Designing a minibinder against a Desulfococcus sulfur relay protein

A tyrosine on one of the target's helices stood out at this site, offering an aromatic ring and a hydroxyl group amid a leucine, a valine and several basic side chains. The target was a sulfur relay protein of the TusE/DsrC/DsvC family from Desulfococcus, and the binder was a helical minibinder of 94 residues. All structures and binding effects here were model predictions, and experiments might show something different.

Target sequence: MATIEFKGKEFDVDEDGFITDYKQWNQEWVEYVKEQEGIDELTDEHHLVVKVLQEYYEKNGIAPMVRVLSKLTKMKLKHIYELFPSGPGKGACKMAGLPKPTGCV

Starting binder sequence: HSPEERRRRRRRVRRMFEDYIQQIDDILDELEDLIDRGEPDYREIRRRYNRIEREFERVADENELNRELRRLERDVRRFLRDAEQLFEQARRLQ

In silico complex, binder last:
């Protein structure tokens, strides 16, 4: 699809801007998506959501459904949407380096 | 209507859609609990759901939705569909 470069790092992305190789994920990718989402500052809660998504994906091979993510993080769904303007799919899963989800997450 | 007024309205609609998502999620949790316990009385939860669904449809119909809001609209509709499926499951247990 395409390659983007951000702060000296390269990332191969699909047509929706999701990383196509999970092993390319790093902190520069997190910063890149933060800027794309217009998030002023990443908080511990943002990092927790990303970490939980990655741990679930590494164990299960797929992203969790958004209600599962809510239960695992102990965050209300509304709060997850507040943290990620594009929602748990295009926002949180993209920042976590997961493939584009096909449902609520 | 000014661009600033449109931006404020869109932020308000966004918050309303996020609130609807949370309210429907609460309903899903309550329905799942009732179904798991075999307790068939869901009339109050149905009335709550109906009010939320009507308010959502009115807000979605009365406002111009940008790309971000259309994504949220799809999410709300998915949650509404999930709730209807659980209501149908609960109805069969009656």
């Amino acid at each position: 699809m395409a390659t983007i470069e951000f702060k000296g790092k390269e990332f191969d992305v699909d047509e929706d801007g999701f990383i196509t190789d999970y092993k390319q994920w790093n902190q520069e990718w997190v910063e890149y998506v933060k800027e794309q989402e217009g998030i002023d500052e990443l908080t511990d809660e943002h990092h927790l959501v990303v970490k939980v998504l990655q741990e679930y994906y590494e164990k299960n091979g797929i992203a969790p459904m958004v209600r599962v993510l809510s239960k695992l993080t102990k965050m209300k769904l509304k709060h997850i949407y507040e943290l990620f303007p594009s929602g748990p799919g295009k926002g949180a899963c993209k920042m976590a380096g997961l493939p584009k989800p096909t449902g609520c997450v | 209507h000014s661009p600033e007024e449109r931006r404020r309205r869109r932020r308000r609609v966004r918050r309303m859609f996020e609130d609807y998502i949370q309210q429907i999620d609460d309903i899903l949790d309550e329905l799942e609990d009732l179904i798991d316990r075999g307790e068939p009385d869901y009339r109050e939860i149905r009335r709550r759901y109906n009010r939320i669904e009507r308010e959502f449809e009115r807000v979605a119909d009365e406002n111009e939705l940008n790309r971000e809001l259309r994504r949220l609209e799809r999410d709300v509709r998915r949650f509404l569909r999930d709730a209807e499926q659980l209501f149908e499951q609960a109805r069969r247990l009656q």

At the start, binder residues E18 and I21 on helix 1 and L72 and D75 on helix 3 gathered around that tyrosine, target Y81. Further along helix 1, D25, D29 and E32 formed salt bridges with target R67. Each candidate was made from, and compared with, the best design so far, called the parent sequence.

The first candidate changed D to W's fellow long-chain residue R at position 75, and the predicted verdict was a loss. The aspartate had rested against target Y81 and hydrogen-bonded to it, whereas the variant could not be placed reliably on the target. A long, positive side chain may have been a poor substitute for a short hydrogen-bond acceptor.

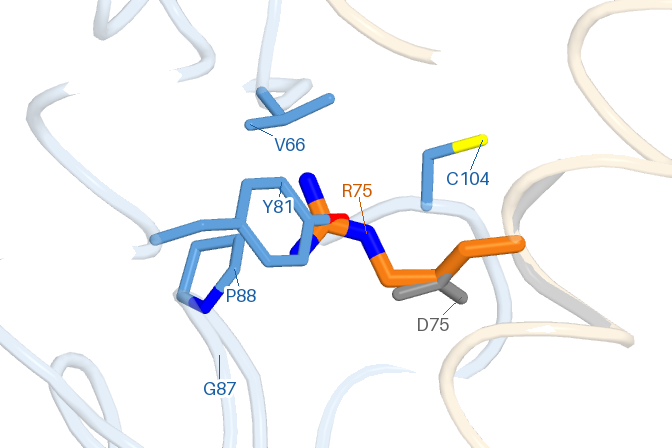
D to R at position 75 overlaid on the parent's pose, with the old side chain gray, the new one orange, and target residues including Y81 and P88 blue. In every panel, a dashed line is a polar contact in that particular model; only those that persist from model to model count as bonds in the text.

The thing to know about E to A at position 32, R to K at position 71 and F to Y at position 79 was that together they weakened the predicted interaction. Binder E32 had paired with target R67, R71 had grazed target S86 and K90, and F79 had lain against target V66 and L77. No dependable pose emerged. Losing a salt bridge or adding a hydroxyl to a nonpolar contact could each have contributed.

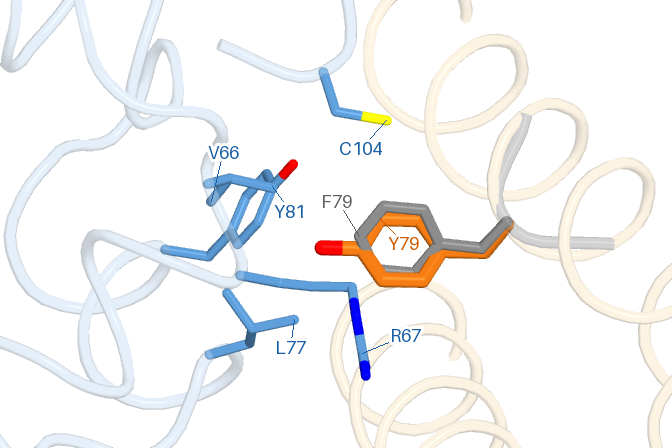
F to Y at position 79, overlaid on the parent's pose near target V66, L77 and Y81.

Following I to T at position 52, the binder was predicted to bind far more strongly. This helix 2 position had no steady contact with the target before or after, and elsewhere binder R78 lost its touch on target C104. The contacts did not explain the gain. The candidate became the parent sequence.

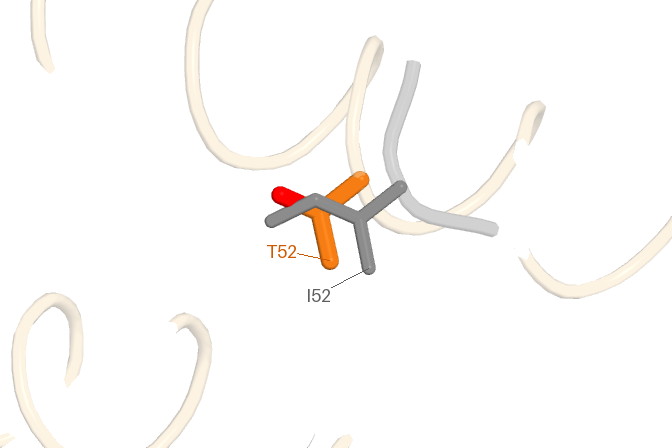
I to T at position 52, with no target residue near enough to draw.

A candidate with E to R at position 18, D to E at position 19 and F to Y at position 79 was expected to bind far more weakly than the parent sequence. Binder E18 had touched target Y81 close to the like-charged E82, D19 had paired with target K78, and F79 had met target V66, R67 and L77. The variant's placement was uncertain. Tyrosine at 79 had now appeared in two losses, though never alone.

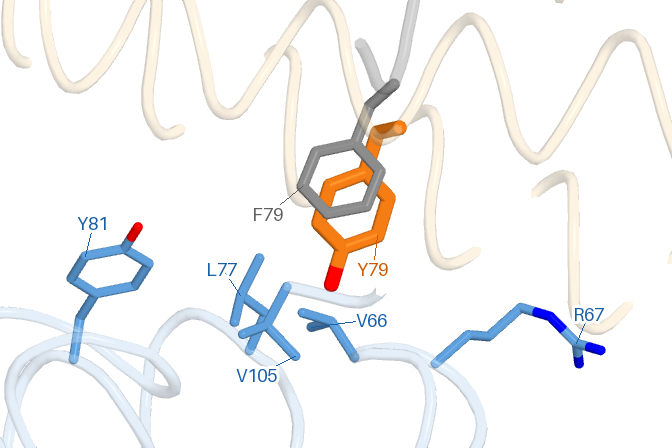
F to Y at position 79, with target V66, R67, L77 and Y81.

Taken alone, F to W at position 79 was predicted to leave binding far less tight. The phenyl ring had fitted against target V66, R67 and L77, and with tryptophan no trustworthy arrangement was found. Both side chains are aromatic, so the size or shape of the indole was the likely difficulty.

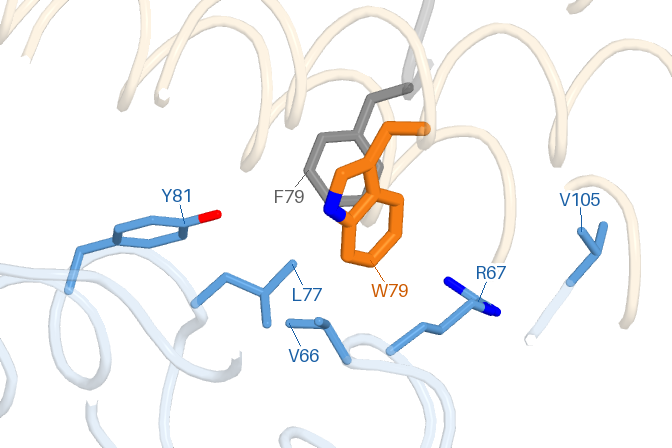
F to W at position 79, with target V66, R67, L77 and Y81.

Next came R to M at position 14, Q to M at position 22 and D to E at position 26. The computed verdict was a large loss. Binder R14 had hydrogen-bonded to the backbone of target P85, and Q22 to that of target L77 and K78, while D26 had no regular partner. Methionine side chains cannot donate such bonds, which may explain why the complex was left unresolved.

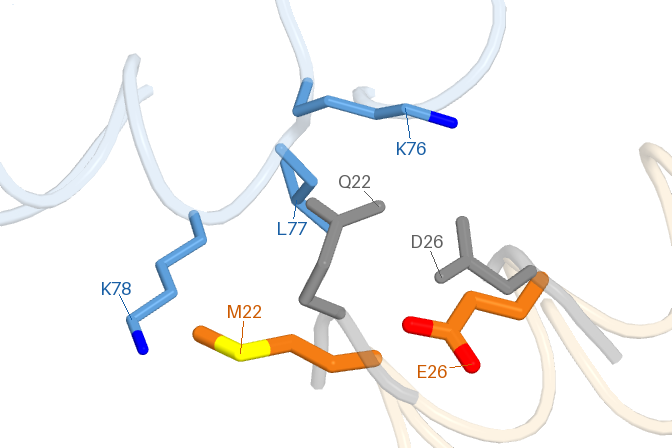
Q to M at position 22 and D to E at position 26, with target K76, L77 and K78.

Together, R to A at position 14, E to W at position 18 and L to F at position 28 greatly weakened the modelled interaction. These helix 1 positions had contacted target P85, Y81 and R67, respectively, and the variant had no clear placement. It gave up a hydrogen-bond donor and added two bulky rings, but those effects could not be separated.

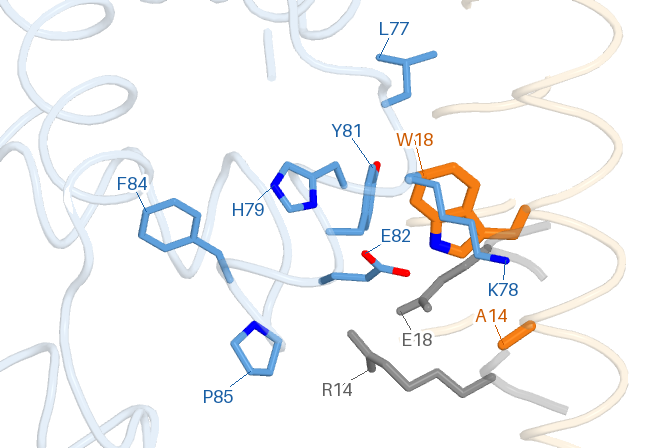
E to W at position 18 and R to A at position 14, with target K78, Y81, E82 and P85.

After I to L at position 21, L to I at position 28 and E to L at position 32, predicted binding was far weaker. Binder I21 had nestled against target L77 and Y81, while L28 and E32 had both engaged target R67. The new contacts could not be read with confidence. Two replacements changed only the branching, which can matter in a close fit, and the third removed a salt-bridging charge.

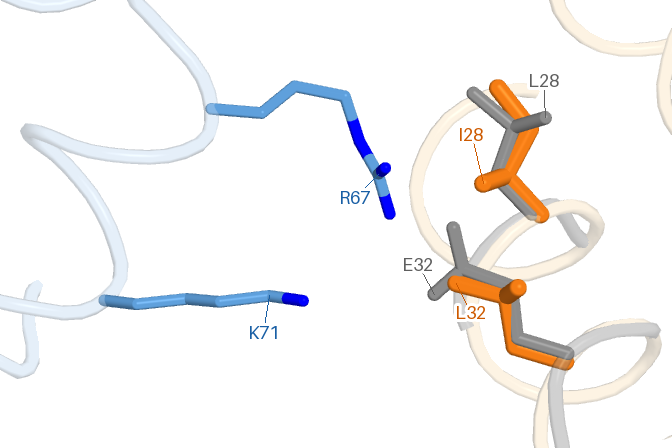
E to L at position 32 and L to I at position 28, overlaid on the parent's pose beside target R67 and K71.

With only E to N at position 32, the binder was expected to hold the target far more weakly, and its pose became uncertain. Asparagine is shorter than glutamate and neutral, so it could not keep the salt bridge to target R67. This suggested that losing E32 had also contributed to the setbacks involving alanine and leucine there.

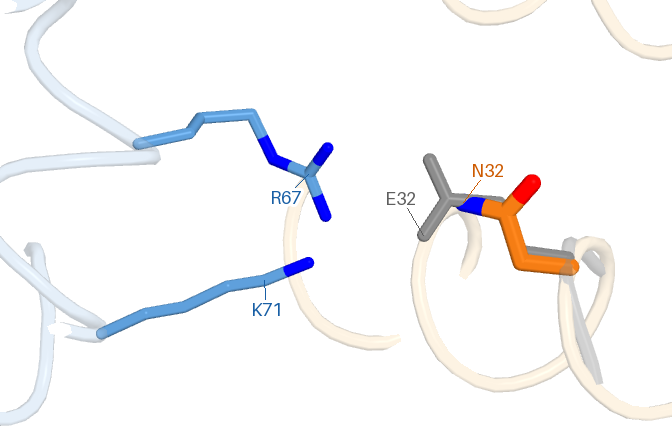
E to N at position 32, overlaid on the parent's pose beside target R67 and K71.

On its own, E to A at position 4 gave a candidate predicted to bind about as tightly as the parent sequence. Neither residue, near the start of helix 1, kept contact with the target. Binder R14 lost its hydrogen bond to the target P85 backbone at no evident cost. The replacement was not kept.

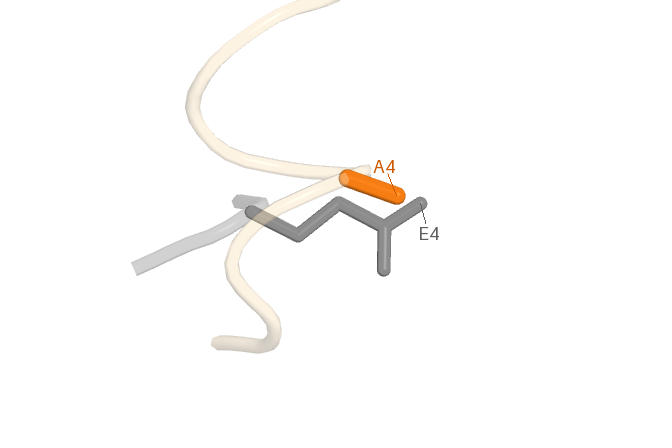
E to A at position 4, with no target residue close enough to show.

For E to L at position 18, the predicted verdict was a large gain. Glutamate had touched target Y81 while holding a negative charge near target E82. Leucine lay against both Y81 and K78 of the target. It probably relieved the repulsion and better suited the aromatic ring and the hydrocarbon stem of the lysine. L18 joined T52 in the parent sequence.

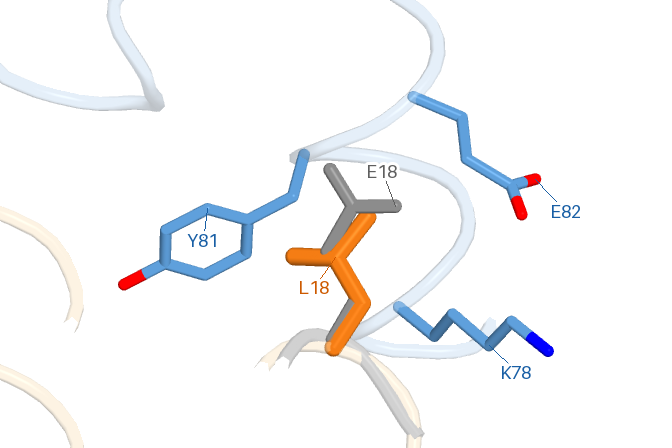
E to L at position 18, with target K78, Y81 and E82.

The point about D to T at position 29 was that it left the computed interaction about the same. Salt bridges to target R67 and K71 gave way to a hydrogen bond with R67. A neutral polar group therefore seemed adequate at this spot on helix 1, though the parent sequence kept D29.

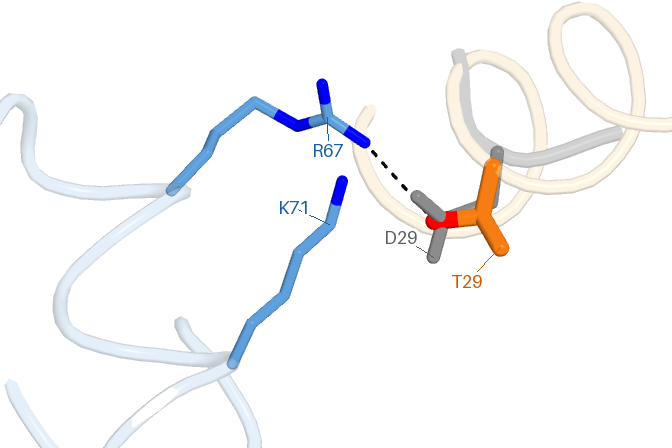
D to T at position 29, with target R67 and K71.

Following L to E at position 18, I to D at position 21 and L to E at position 28, the binder bound far more weakly in the prediction. The old side chains had covered target K78, Y81, L77 and R67 between them, and the variant found no convincing position. Even near basic residues, carboxylates were probably costly where they had to shed water and lie against nonpolar atoms.

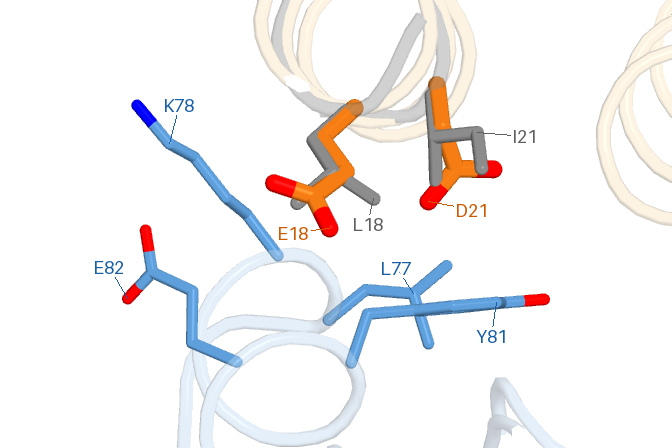
I to D at position 21 and L to E at position 18, overlaid on the parent's pose near target L77, K78, Y81 and E82.

The candidate carrying L to A at position 18, I to Y at position 21 and L to M at position 28 was expected to bind far more weakly. No reliable complex was obtained. Alanine may have covered too little of target K78 and Y81, tyrosine may have crowded target L77 and Y81, and methionine's effect beside target R67 was unknown.

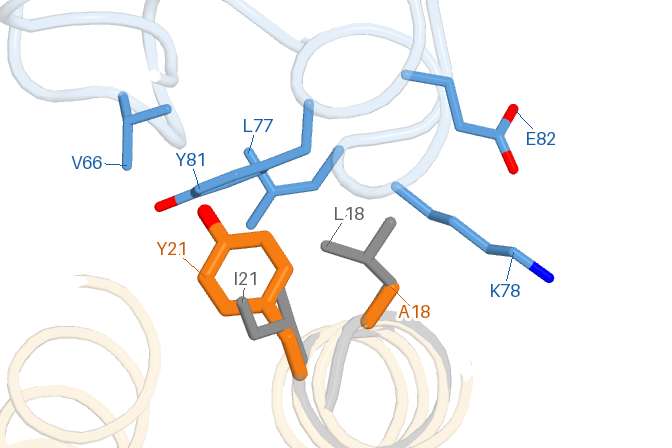
I to Y at position 21 and L to A at position 18, overlaid on the parent's pose near target L77, K78 and Y81.

Taken together, I to N at position 21, E to R at position 68 and R to L at position 78 were predicted to loosen binding. Binder N21 touched target L77 but no longer Y81, R68 skimmed target P85 and S86, and position 78 traded a hydrogen bond to the target V105 backbone for contact with V66. The binder shifted, gaining salt bridges to target K76 and K71, while its R14 and L18 let go of target Y81 and its D19 of target K78. The new charge pairs apparently did not compensate.

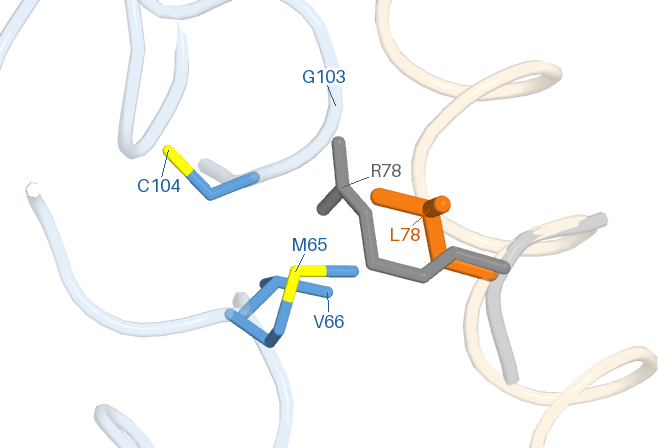
R to L at position 78, with the parent overlaid on the new pose near target M65, V66, G103 and C104.

Another candidate combined L to Q at position 28, R to W at position 78 and D to Q at position 82. The modelled verdict was a gain. Binder Q28 still leaned on target R67, and position 82 had no steady partner either way. Where arginine had bonded to the target V105 backbone, W78 spread across target M65, V66, C104 and V105 and hydrogen-bonded to the backbone of G103. Binder D75 and F79 also reached target V105, while R71 left target K90. The broad indole with its NH donor was the likeliest contributor, although it was not tested alone. All three replacements entered the parent sequence.

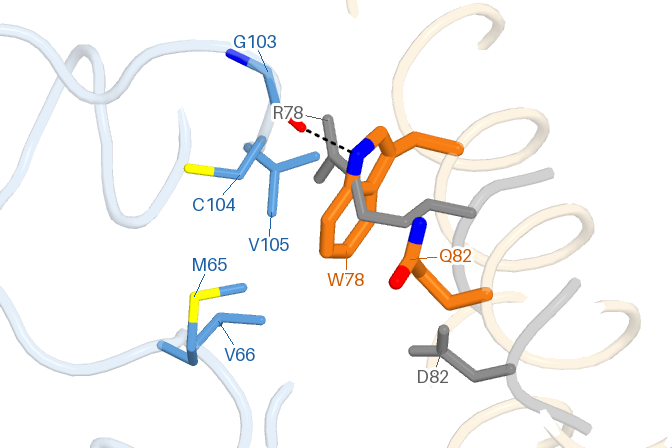
R to W at position 78 and D to Q at position 82, with target M65, V66, G103, C104 and V105.

The effect of D to E at position 29, D to L at position 75 and W to L at position 78 was a much weaker predicted interaction. Binder E29 only brushed target R67 and K71, L75 stayed against target Y81 and V105 without the hydrogen bond, and L78 held none of tryptophan's contacts. Binder I21, Q22 and F79 also lost some packing. Nonpolar character alone seemed insufficient on helix 3, though the lost salt bridges could also have mattered.

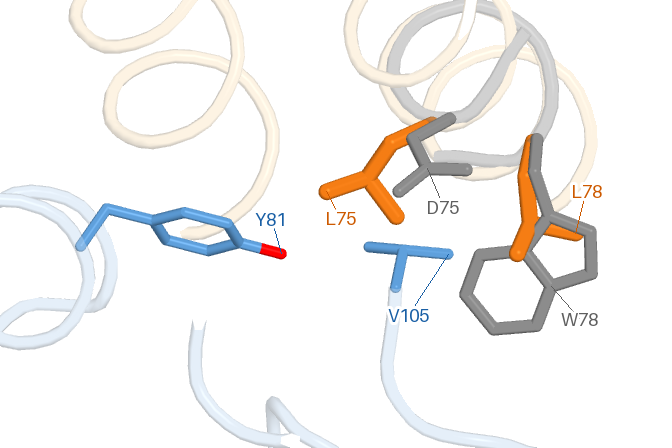
D to L at position 75 and W to L at position 78, with the parent overlaid on the new pose near target Y81 and V105.

After D to N at position 25, the binder was computed to bind about as strongly as before. The amide replaced the salt bridge to target R67 with hydrogen bonds and stayed against target L77. Elsewhere, binder D29 lost its pairing with target K71, and binder R74 came near the like-charged target K90. Shape and hydrogen bonding appeared sufficient at 25, but the replacement was not carried forward.

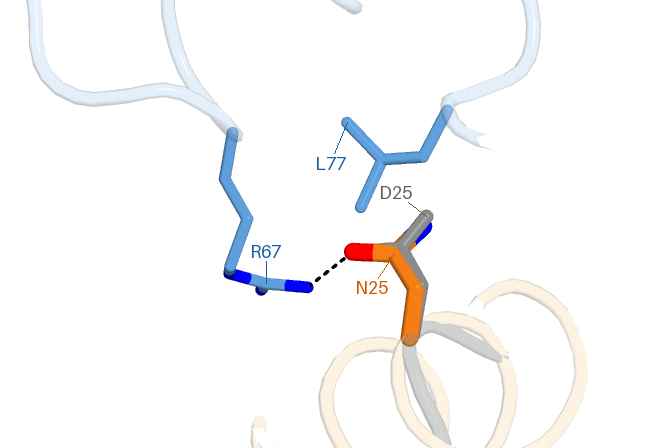
D to N at position 25, with target R67 and L77.

With Q to H at position 28, D to A at position 29 and F to R at position 79, the candidate was expected to bind far more weakly. Binder Q28 had touched target R67, D29 had paired with target R67 and K71, and F79 had sat among target V66, L77, Y81 and V105. The variant could not be positioned with confidence. A charge in that nonpolar cluster was a plausible cause, as was the loss of a polar group at 29.

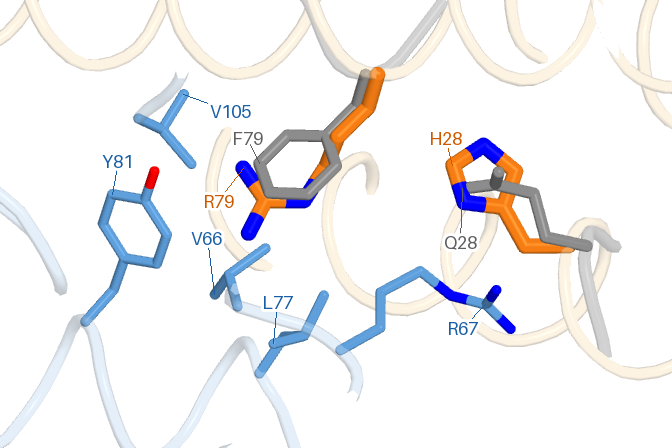
F to R at position 79 and Q to H at position 28, overlaid on the parent's pose near target V66, R67, L77 and Y81.

The best design overall carried E to L at position 18, L to Q at position 28, I to T at position 52, R to W at position 78 and D to Q at position 82. It was predicted to bind far better than the start, with a confidently modelled interface.

Final binder sequence: HSPEERRRRRRRVRRMFLDYIQQIDDIQDELEDLIDRGEPDYREIRRRYNRTEREFERVADENELNRELRRLERDVRWFLRQAEQLFEQARRLQ

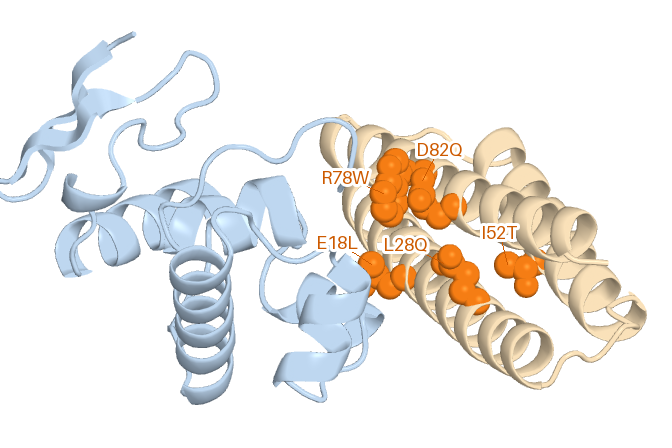
The whole final complex, with the target pale blue, the binder pale orange and side chains that differ from the start as orange spheres.

The predictions favored nonpolar cover for target Y81 and its neighbors from binder L18, I21, L72 and F79, with D75 hydrogen-bonding to the tyrosine. Leucine clearly outdid glutamate at 18, and phenylalanine outdid tryptophan at 79. Tryptophan appeared better placed at 78, facing the target's loops. Threonine was favored at 52 for reasons the contacts did not reveal.

Along helix 1, the favored design used R14 and Q22 to bond to the target backbone, D19 to pair with target K78, and D25, Q28, D29 and E32 to meet target R67. Glutamate seemed important at 32, whereas N25 and T29 were each tolerated separately. The predictions argued against removing that glutamate, putting arginine at 75 or enlarging the ring at 79 and, less certainly because the replacements came in groups, against polar or bulky residues at 21.